# Reshaping a minibinder against 2-hydroxychromene-2-carboxylate isomerase

The surface this binder covers on 2-hydroxychromene-2-carboxylate isomerase, an enzyme from Pseudomonadota, is built from loops and helices. It offers methionines, prolines and other nonpolar side chains alongside positively charged lysines and arginines.

Target sequence: MRVNKTVDFYFDFSSPYGYFSSEVMDEFSQRCNCEINWRPYVMGAVMKLTGRKPLVQIPMVNEYSARDLDRVARYHQIEFSVPSVFPISSVAPSRAFYWIRDEYGSEKAKQFAQATFRAYFANNLNTSKPSAVVEVATDLDFDSNAVNDALENPDIKLKVREETDRAIERGVFGSPFFIVDDEPFWGHDRLNHVESWLESGGW

Starting binder, 82 residues: MKKISADEFVLSKAREFVKILGDDDDDEEENEEFAEFFAEAYREVFQEKGLYDPDDGLIDGDEVDEANELLKQLNRAFVLRF

In silico complex, binder last:
């Protein structure tokens, strides 16, 4: 390796395109020989800063989005349906993610994020509920009482707020969002540009 | 038929949506300002769909289910375009 290649992968656990990206990140990391930093954040804080005039074309936007979600899922062979409760709070899974990362490292936290996304978008589990987050973590052999305690831990709550504030400072305004050497890329459909940027060093 | 205030209805629903999007210890004044942004968006769409008359600001109580379904579509669009 001539260059240390790292990609920051910012996402909100309620983002369907964040889920699609999460499902391709391991293959992307291997193909591009890069390290992926998984960074869940809370979208409401970002939306407060970027909120604008109402969407006047809501029916057309919703129709296109439904078609595109199905199409992207088929393209990647990813199990997906829009959950019965959508959107939901991403706070609980984000807290659990950072606690797991602190206690067990990035690989275990990534595995938890992958399972959490699948529980929500493939299996219709409402992951806004602390009990659902504990269930996902317990299926991955984390201690249920420790995860429950982490969700109420003030230091973990602060960690999620700090990571969300950092995303804002770096200009994150959507999910998924990728940053490579301070160069931002918004959206799952920008991963091909992220790959080219890693290979060339930019253009 | 019972009518309800459009302003009260949309603001109540906007507050719910802001709580979903945010954190449980967020600043209340910032959340209220954020809720007012969504409430304004909700009112504009309700007016376009004929769910309330801007002259009296009322929603027909029989149309609450339709209003709620429209709000689900709006909130979905806000998140999907994010």
């Amino acid at each position: 390796m001539r260059v240390n290649k790292t990609v920051d992968f910012y996402f909100d656990f309620s983002s369907p395109y964040g889920y699609f990206s999460s499902e391709v990140m391991d293959e992307f990391s291997q193909r591009c020989n890069c390290e992926i930093n998984w960074r869940p954040y809370v979208m409401g804080a970002v939306m407060k800063l970027t909120g604008r005039k109402p969407l006047v074309q809501i029916p057309m936007v919703n129709e296109y989005s439904a078609r595109d979600l199905d199409r992207v899922a088929r393209y990647h062979q990813i199990e997906f349906s829009v959950p019965s409760v959508f959107p939901i709070s991403s706070v609980a899974p984000s807290r659990a993610f950072y606690w797991i990362r602190d206690e067990y490292g990035s690989e275990k936290a990534k595995q938890f994020a992958q399972a959490t996304f699948r529980a929500y978008f493939a299996n219709n589990l409402n992951t806004s509920k602390p009990s659902a987050v504990v269930e996902v973590a317990t299926d991955l052999d984390f201690d249920s009482n420790a995860v429950n305690d982490a969700l109420e831990n003030p230091d973990i709550k602060l960690k999620v707020r700090e990571e969300t504030d950092r995303a804002i400072e770096r200009g994150v305004f959507g999910s998924p969002f990728f940053i490579v050497d301070d160069e931002p890329f918004w959206g799952h459909d920008r991963l091909n540009h992220v790959e080219s940027w890693l290979e060339s060093g930019g253009w | 038929m019972k009518k309800i205030s459009a302003d009260e209805f949309v603001l109540s629903k906007a507050r719910e949506f802001v709580k979903i999007l945010g954190d449980d210890d967020d600043d209340e004044e910032e959340n209220e300002e954020f809720a007012e942004f969504f409430a304004e968006a909700y009112r504009e769409v309700f007016q376009e769909k004929g769910l309330y008359d801007p002259d009296d600001g009322l929603i027909d109580g029989d149309e609450v289910d339709e209003a709620n379904e429209l709000l689900k579509q709006l909130n979905r669009a806000f998140v999907l375009r994010f």

The binder's first helix lies against target M43, M47, P87 and I88, and the acidic loop after it faces target K48, R95 and R161. The second helix runs along target M47 to P54. The third reaches target F86 and leads to the binder's last residue, F82, beside target S175 and W186.

All structures and mutation effects here come from computational prediction, not measurement. Each trial mutates the binder and is compared with the parent sequence, meaning the best design so far.

## Trial 1: I20L + F34M + V79F + F82I

I20L + F34M + V79F + F82I scores below the parent sequence. Binder F82 touches target Y41, M43, V46, M47 and F173 to S175, whereas I82 keeps only M43 and the backbone hydrogen bonds to target S175 and W186. The other mutated positions retain their partners, and binder F79 adds target S14. Losing the terminal ring is a plausible cause, though the trial does not isolate it.

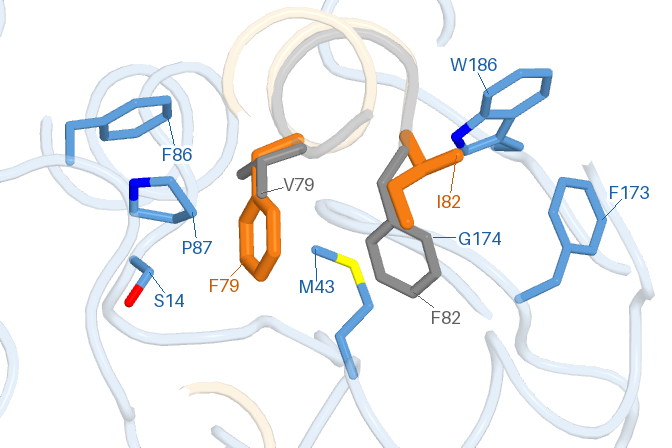
F82I and V79F near target M43, F86, P87 and F173, with old side chains gray, new ones orange and target residues blue. Each close-up shows one of several predicted models, with close polar atoms joined by dashes; some don't hold up in repeat predictions, and the text doesn't count them.

## Trial 2: L21F + F34R

L21F + F34R gives a predicted loss. Binder L21 rests against target M43 and M47 and forms a backbone hydrogen bond with target G44. Phenylalanine touches G44 and M47 but gives up M43 and that bond. Binder R34 loses target M47 and puts a positive charge beside target K48, so either mutation could be responsible.

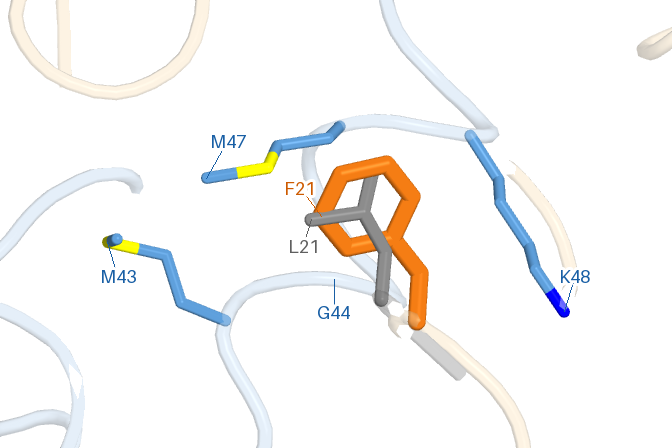
L21F beside target M43, G44, M47 and K48.

## Trial 3: I20N

I20N makes a poorer predicted binder. The isoleucine lies against target P87 and I88, and asparagine trades both contacts for a backbone hydrogen bond to target S89. Because this mutation stands alone, it suggests that nonpolar contact is worth more here than the new bond.

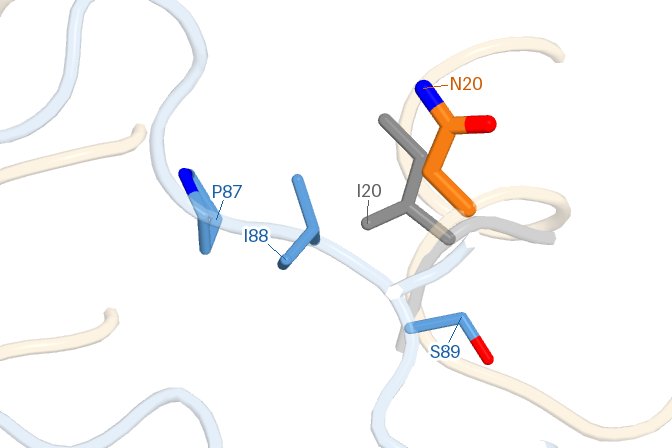
I20N beside target P87, I88 and S89.

## Trial 4: V79L + F82H

V79L + F82H scores below the parent sequence. Binder L79 adds target M47 to its partners, while binder L80 loses target F86. H82 preserves the backbone hydrogen bonds, but its packing shrinks to target M43 and M47. As in trial 1, the loss accompanies reduced contact at the binder's terminus, where the smaller, more polar ring may be a poor substitute.

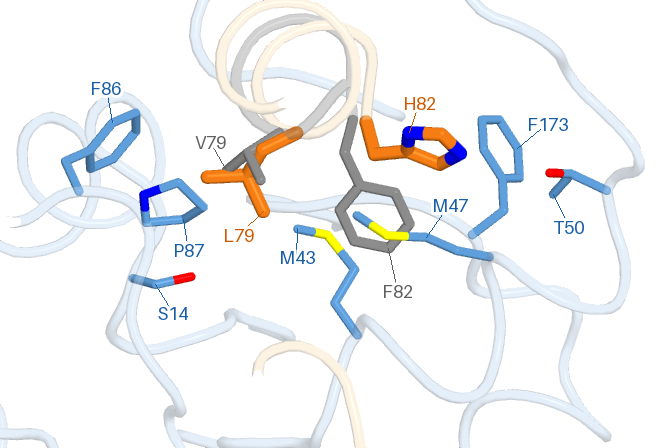
F82H and V79L among target M43, M47, F86 and F173.

## Trial 5: G22V

G22V leaves the prediction essentially unchanged and is not kept. Binder G22, in the loop after the first helix, only grazes the target. Valine settles against target G44, but that added contact brings no evident benefit.

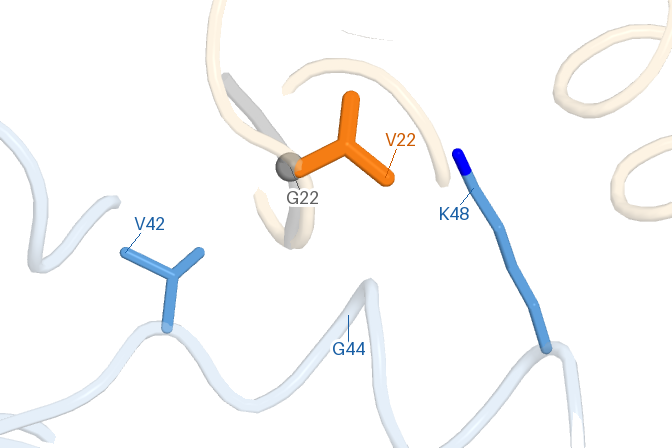
G22V near target V42, G44 and K48.

## Trial 6: F34W + F37Q

F34W + F37Q brings a predicted gain and becomes the parent sequence. Binder W34 keeps target M47 and K48, and its larger ring may better cover their long side chains. Binder Q37 gives up the phenylalanine's contacts with target G51 and R52. Elsewhere, binder F82 picks up target R52 and binder L80 loses target F86. A ring at position 37 appears dispensable here, but neither mutation can be credited separately.

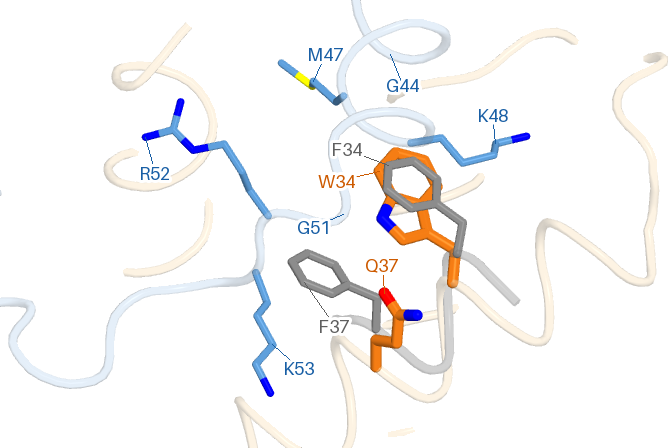
F34W and F37Q along target M47, K48, G51 and R52.

## Trial 7: Q73S

Q73S scores about level with the parent sequence, which stays in place. Both glutamine and serine merely brush the target near N62. Binder L74 exchanges target P54 and I58 for Q57, and binder R81 loses target R52, so this region seems to tolerate some rearrangement.

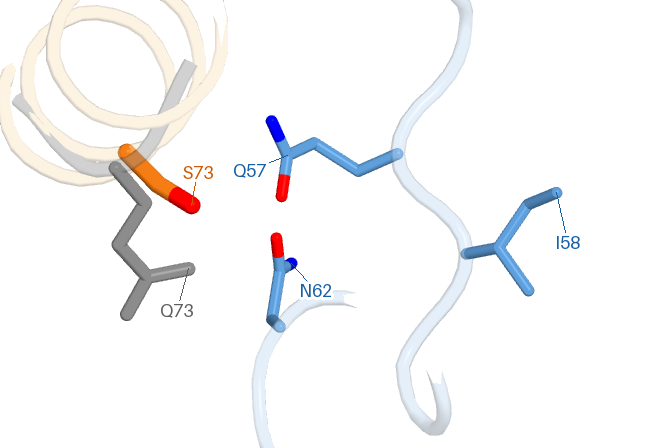
Q73S near target Q57, I58 and N62.

## Trial 8: L21F + E30S + A41Q + V79L

L21F + E30S + A41Q + V79L produces a large predicted loss. In the parent sequence, binder L21 and V79 both touch target M47, binder A41 meets target P54, and binder E30 skims target K48. The mutant cannot be placed reliably on the target, so there are no new contacts to interpret. Enlarging three interface side chains might crowd the fit, but that is conjecture.

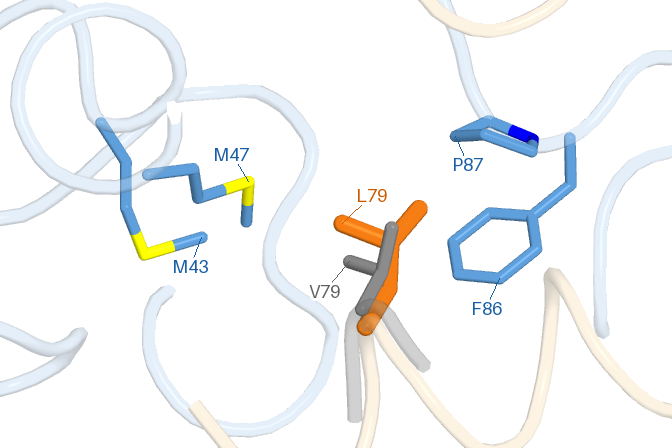
V79L with target M43, M47, F86 and P87.

## Trial 9: V45I

V45I is a better predicted binder and is carried forward. On the binder's second helix, valine reaches only target V56, while isoleucine spans target P54, L55 and V56. One extra carbon probably lets it fit this nonpolar loop more fully. Other contacts move too: binder A41 gains target K53, for example, and binder D25 loses its salt bridge to target R161.

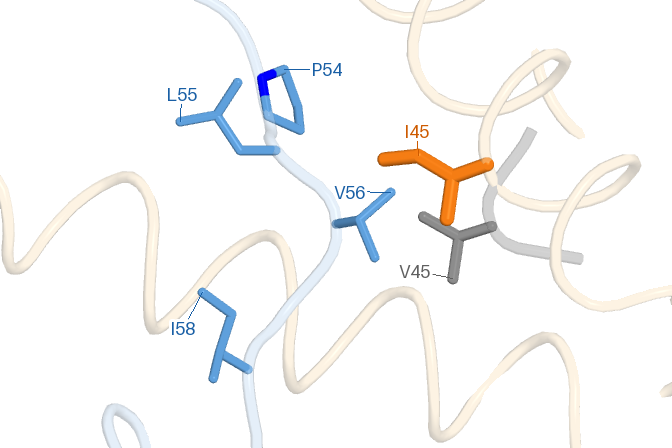
V45I beside target P54, L55 and V56.

## Trial 10: L21A + I45V + E48Q + L74F

L21A + I45V + E48Q + L74F scores far below the parent sequence. Binder A21 no longer reaches target M47, and binder V45 lets go of target P54 to V56, undoing the previous mutation. Binder position 48 has little contact before or after, while binder F74 adds target P54. Shortening two nonpolar side chains plausibly outweighs that addition.

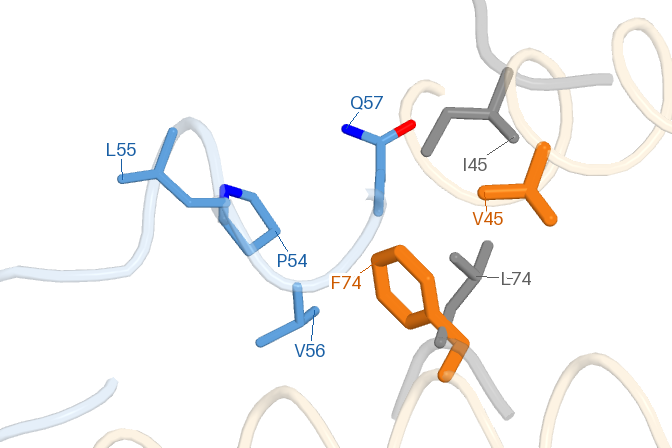
L74F and I45V along target P54, L55, V56 and Q57.

## Trial 11: I20L + D24N

I20L + D24N results in a predicted loss. Binder L20 still touches target P87 and I88, but neutral N24 cannot keep the aspartate's salt bridge to target R95. The bridges from binder D23 to target R95 and from binder D26 to target R161 also disappear. Reduced charge pairing is a likely explanation, although leucine's different shape may contribute.

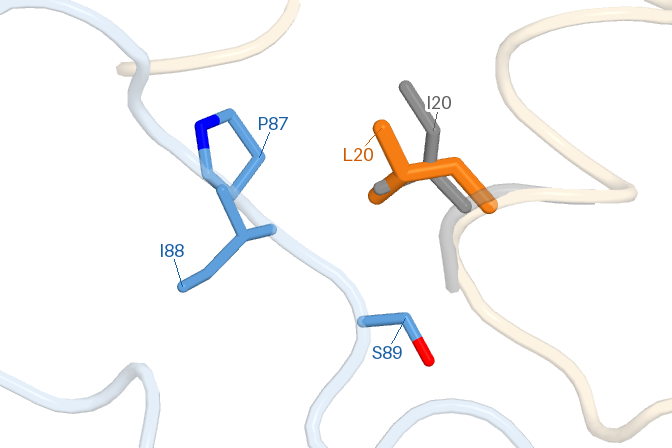
I20L beside target P87, I88 and S89.

## Trial 12: G22V

G22V, now on the updated parent sequence, again makes no appreciable predicted difference and is left behind. Like the glycine, valine makes only glancing contact, here with target V42, K48 and V91. Agreement across two backgrounds suggests that a small nonpolar side chain has little to do at this position.

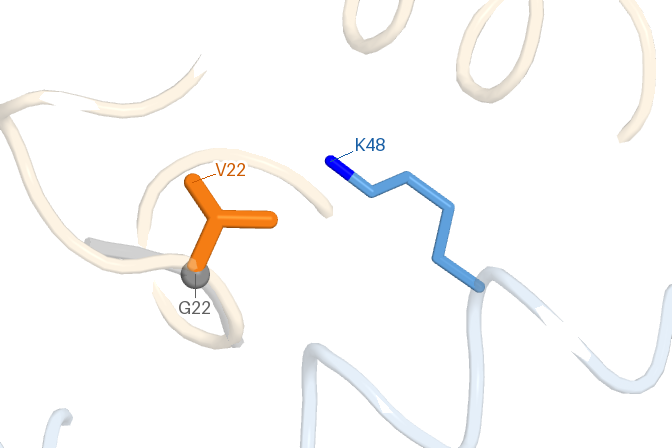
G22V near target K48.

## Trial 13: I20D + L21M + D23N + D26K

I20D + L21M + D23N + D26K is a much poorer predicted binder, and it sits differently on the target. Binder D20 exchanges target P87 and I88 for hydrogen bonds to S89, echoing trial 3, although binder M21 takes up those nonpolar contacts. Binder N23 loses the salt bridge to target R95. Binder K26 replaces bridges to target K48 and R161 with a positive charge close to R161. Repulsion and a charge at a nonpolar site may both contribute.

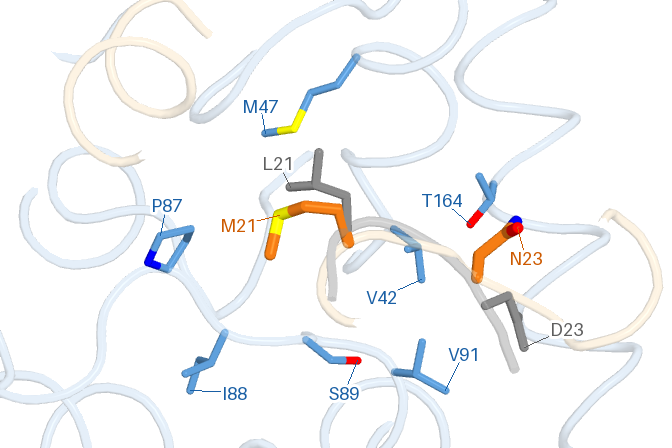
L21M and D23N among target V42, M47, P87, I88 and V91.

## Trial 14: I45L + V79L

With I45L + V79L, the design scores below the parent sequence. Binder L45 makes no consistent contact where isoleucine covers target P54 to V56. Binder L79 keeps target M47 and P87 and adds F86. Leucine and isoleucine are the same size, so branching may matter at position 45. However, every trial containing V79L has also lost ground, and it cannot be cleared.

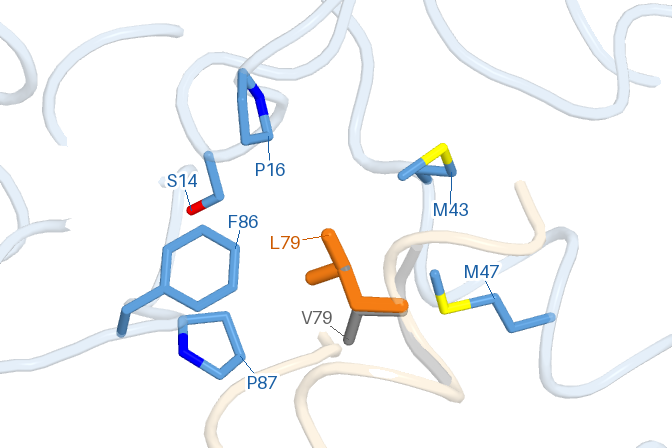
V79L among target M43, M47, F86 and P87.

## Trial 15: D25E + F38I + L74A + A77Q

D25E + F38I + L74A + A77Q scores above the parent sequence and replaces it. Binder D25 has no stable partner, but the longer E25 forms a salt bridge with target K157. Binder Q77 lies against target N62 and hydrogen-bonds to target S65, where alanine hardly reaches the surface.

Binder I38 keeps target P54, while binder A74 largely withdraws from target Q57, which binder Q73 now contacts. Binder D26 loses its bridge to target R161. The longer polar side chains offer a reasonable explanation, but the gain belongs to the four mutations together.

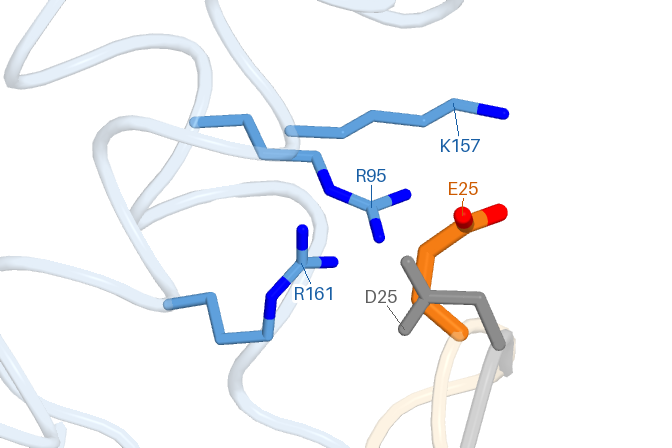
D25E near target R95, K157 and R161.

## Trial 16: D23S + N31L + I38M + I45T

A predicted loss follows D23S + N31L + I38M + I45T. Binder S23 gives up the salt bridge to target R95, and binder L31 cannot make asparagine's hydrogen bond to target K48. Binder M38 retains target P54, but the smaller, polar T45 only skims target L55 and V56. Polar and nonpolar contacts erode together, so the cost cannot be assigned to one site.

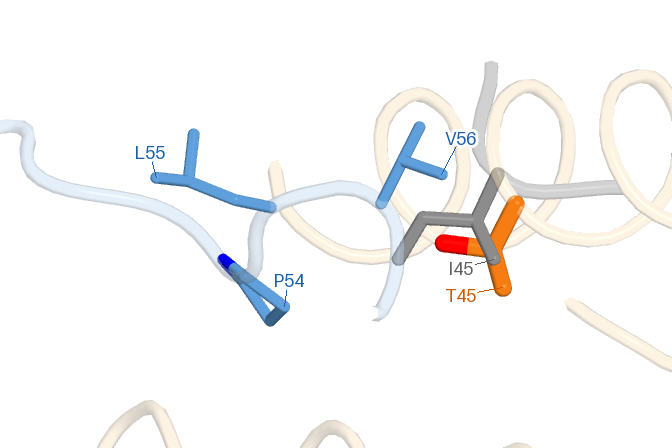
I45T beside target P54, L55 and V56.

## Trial 17: D24E + I45L + N75L + F82Y

D24E + I45L + N75L + F82Y yields a poorer predicted binder. Binder E24 adds a salt bridge to target K157 while keeping R95, and binder L75 gains target P87. Against this, binder L45 holds only target V56, and binder Y82 loses target R52 while preserving its backbone hydrogen bonds. Leucine again covers less of the target loop, and tyrosine's hydroxyl may suit its surroundings poorly, but neither effect is isolated.

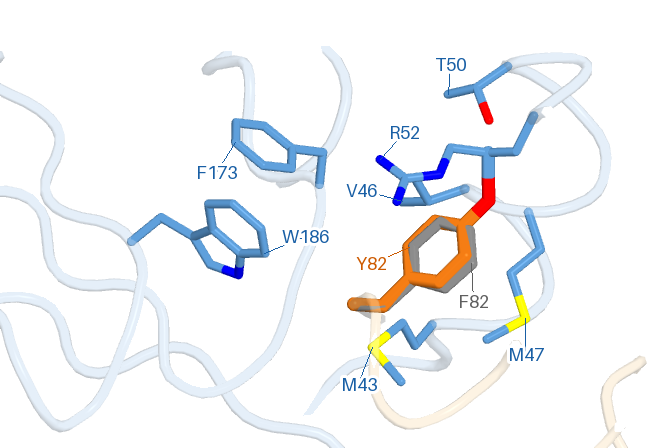
F82Y among target M43, M47, R52, F173 and W186.

## What this target wants from a binder

The best design comes from trial 15 and scores far above the start. It carries D25E + F34W + F37Q + F38I + V45I + L74A + A77Q, and its interface is predicted with confidence.

Final sequence: MKKISADEFVLSKAREFVKILGDDEDDEEENEEWAEQIAEAYREIFQEKGLYDPDDGLIDGDEVDEANELLKQANRQFVLRF

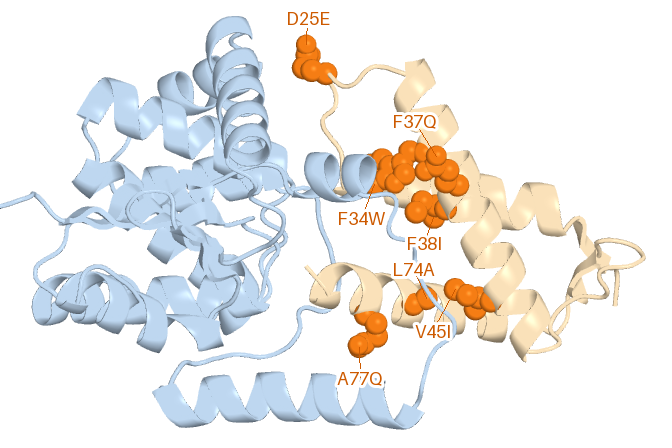
The final complex, with the target pale blue, the binder pale orange and side chains that differ from the start as orange spheres.

The predictions favor nonpolar coverage of target M43, M47 and F86 to I88, supplied by binder F17, I20, L21, W34, F78, V79 and F82. Phenylalanine remains the preferred terminal residue, its backbone bonded to target S175 and W186, although its replacements appear only in combinations. Target P54 to V56 is best served by isoleucine at binder position 45, with binder I38, A41 and Y42 alongside. Single mutations give the clearest support to binder I20 and I45.

Around these patches, the predictions favor acidic residues at binder positions 23 to 26, facing target K48, R95 and K157. The best design also has hydrogen-bonding amides at binder N31 and Q77. Binder positions 22 and 73 are indifferent to the substitutions tried.

They disfavor polar residues at binder position 20, and combinations that neutralize or reverse the acidic loop's charges or replace binder L21, I45, V79 or F82. Even swaps between similar nonpolar residues deserve caution, since shape appears to matter as well as chemistry.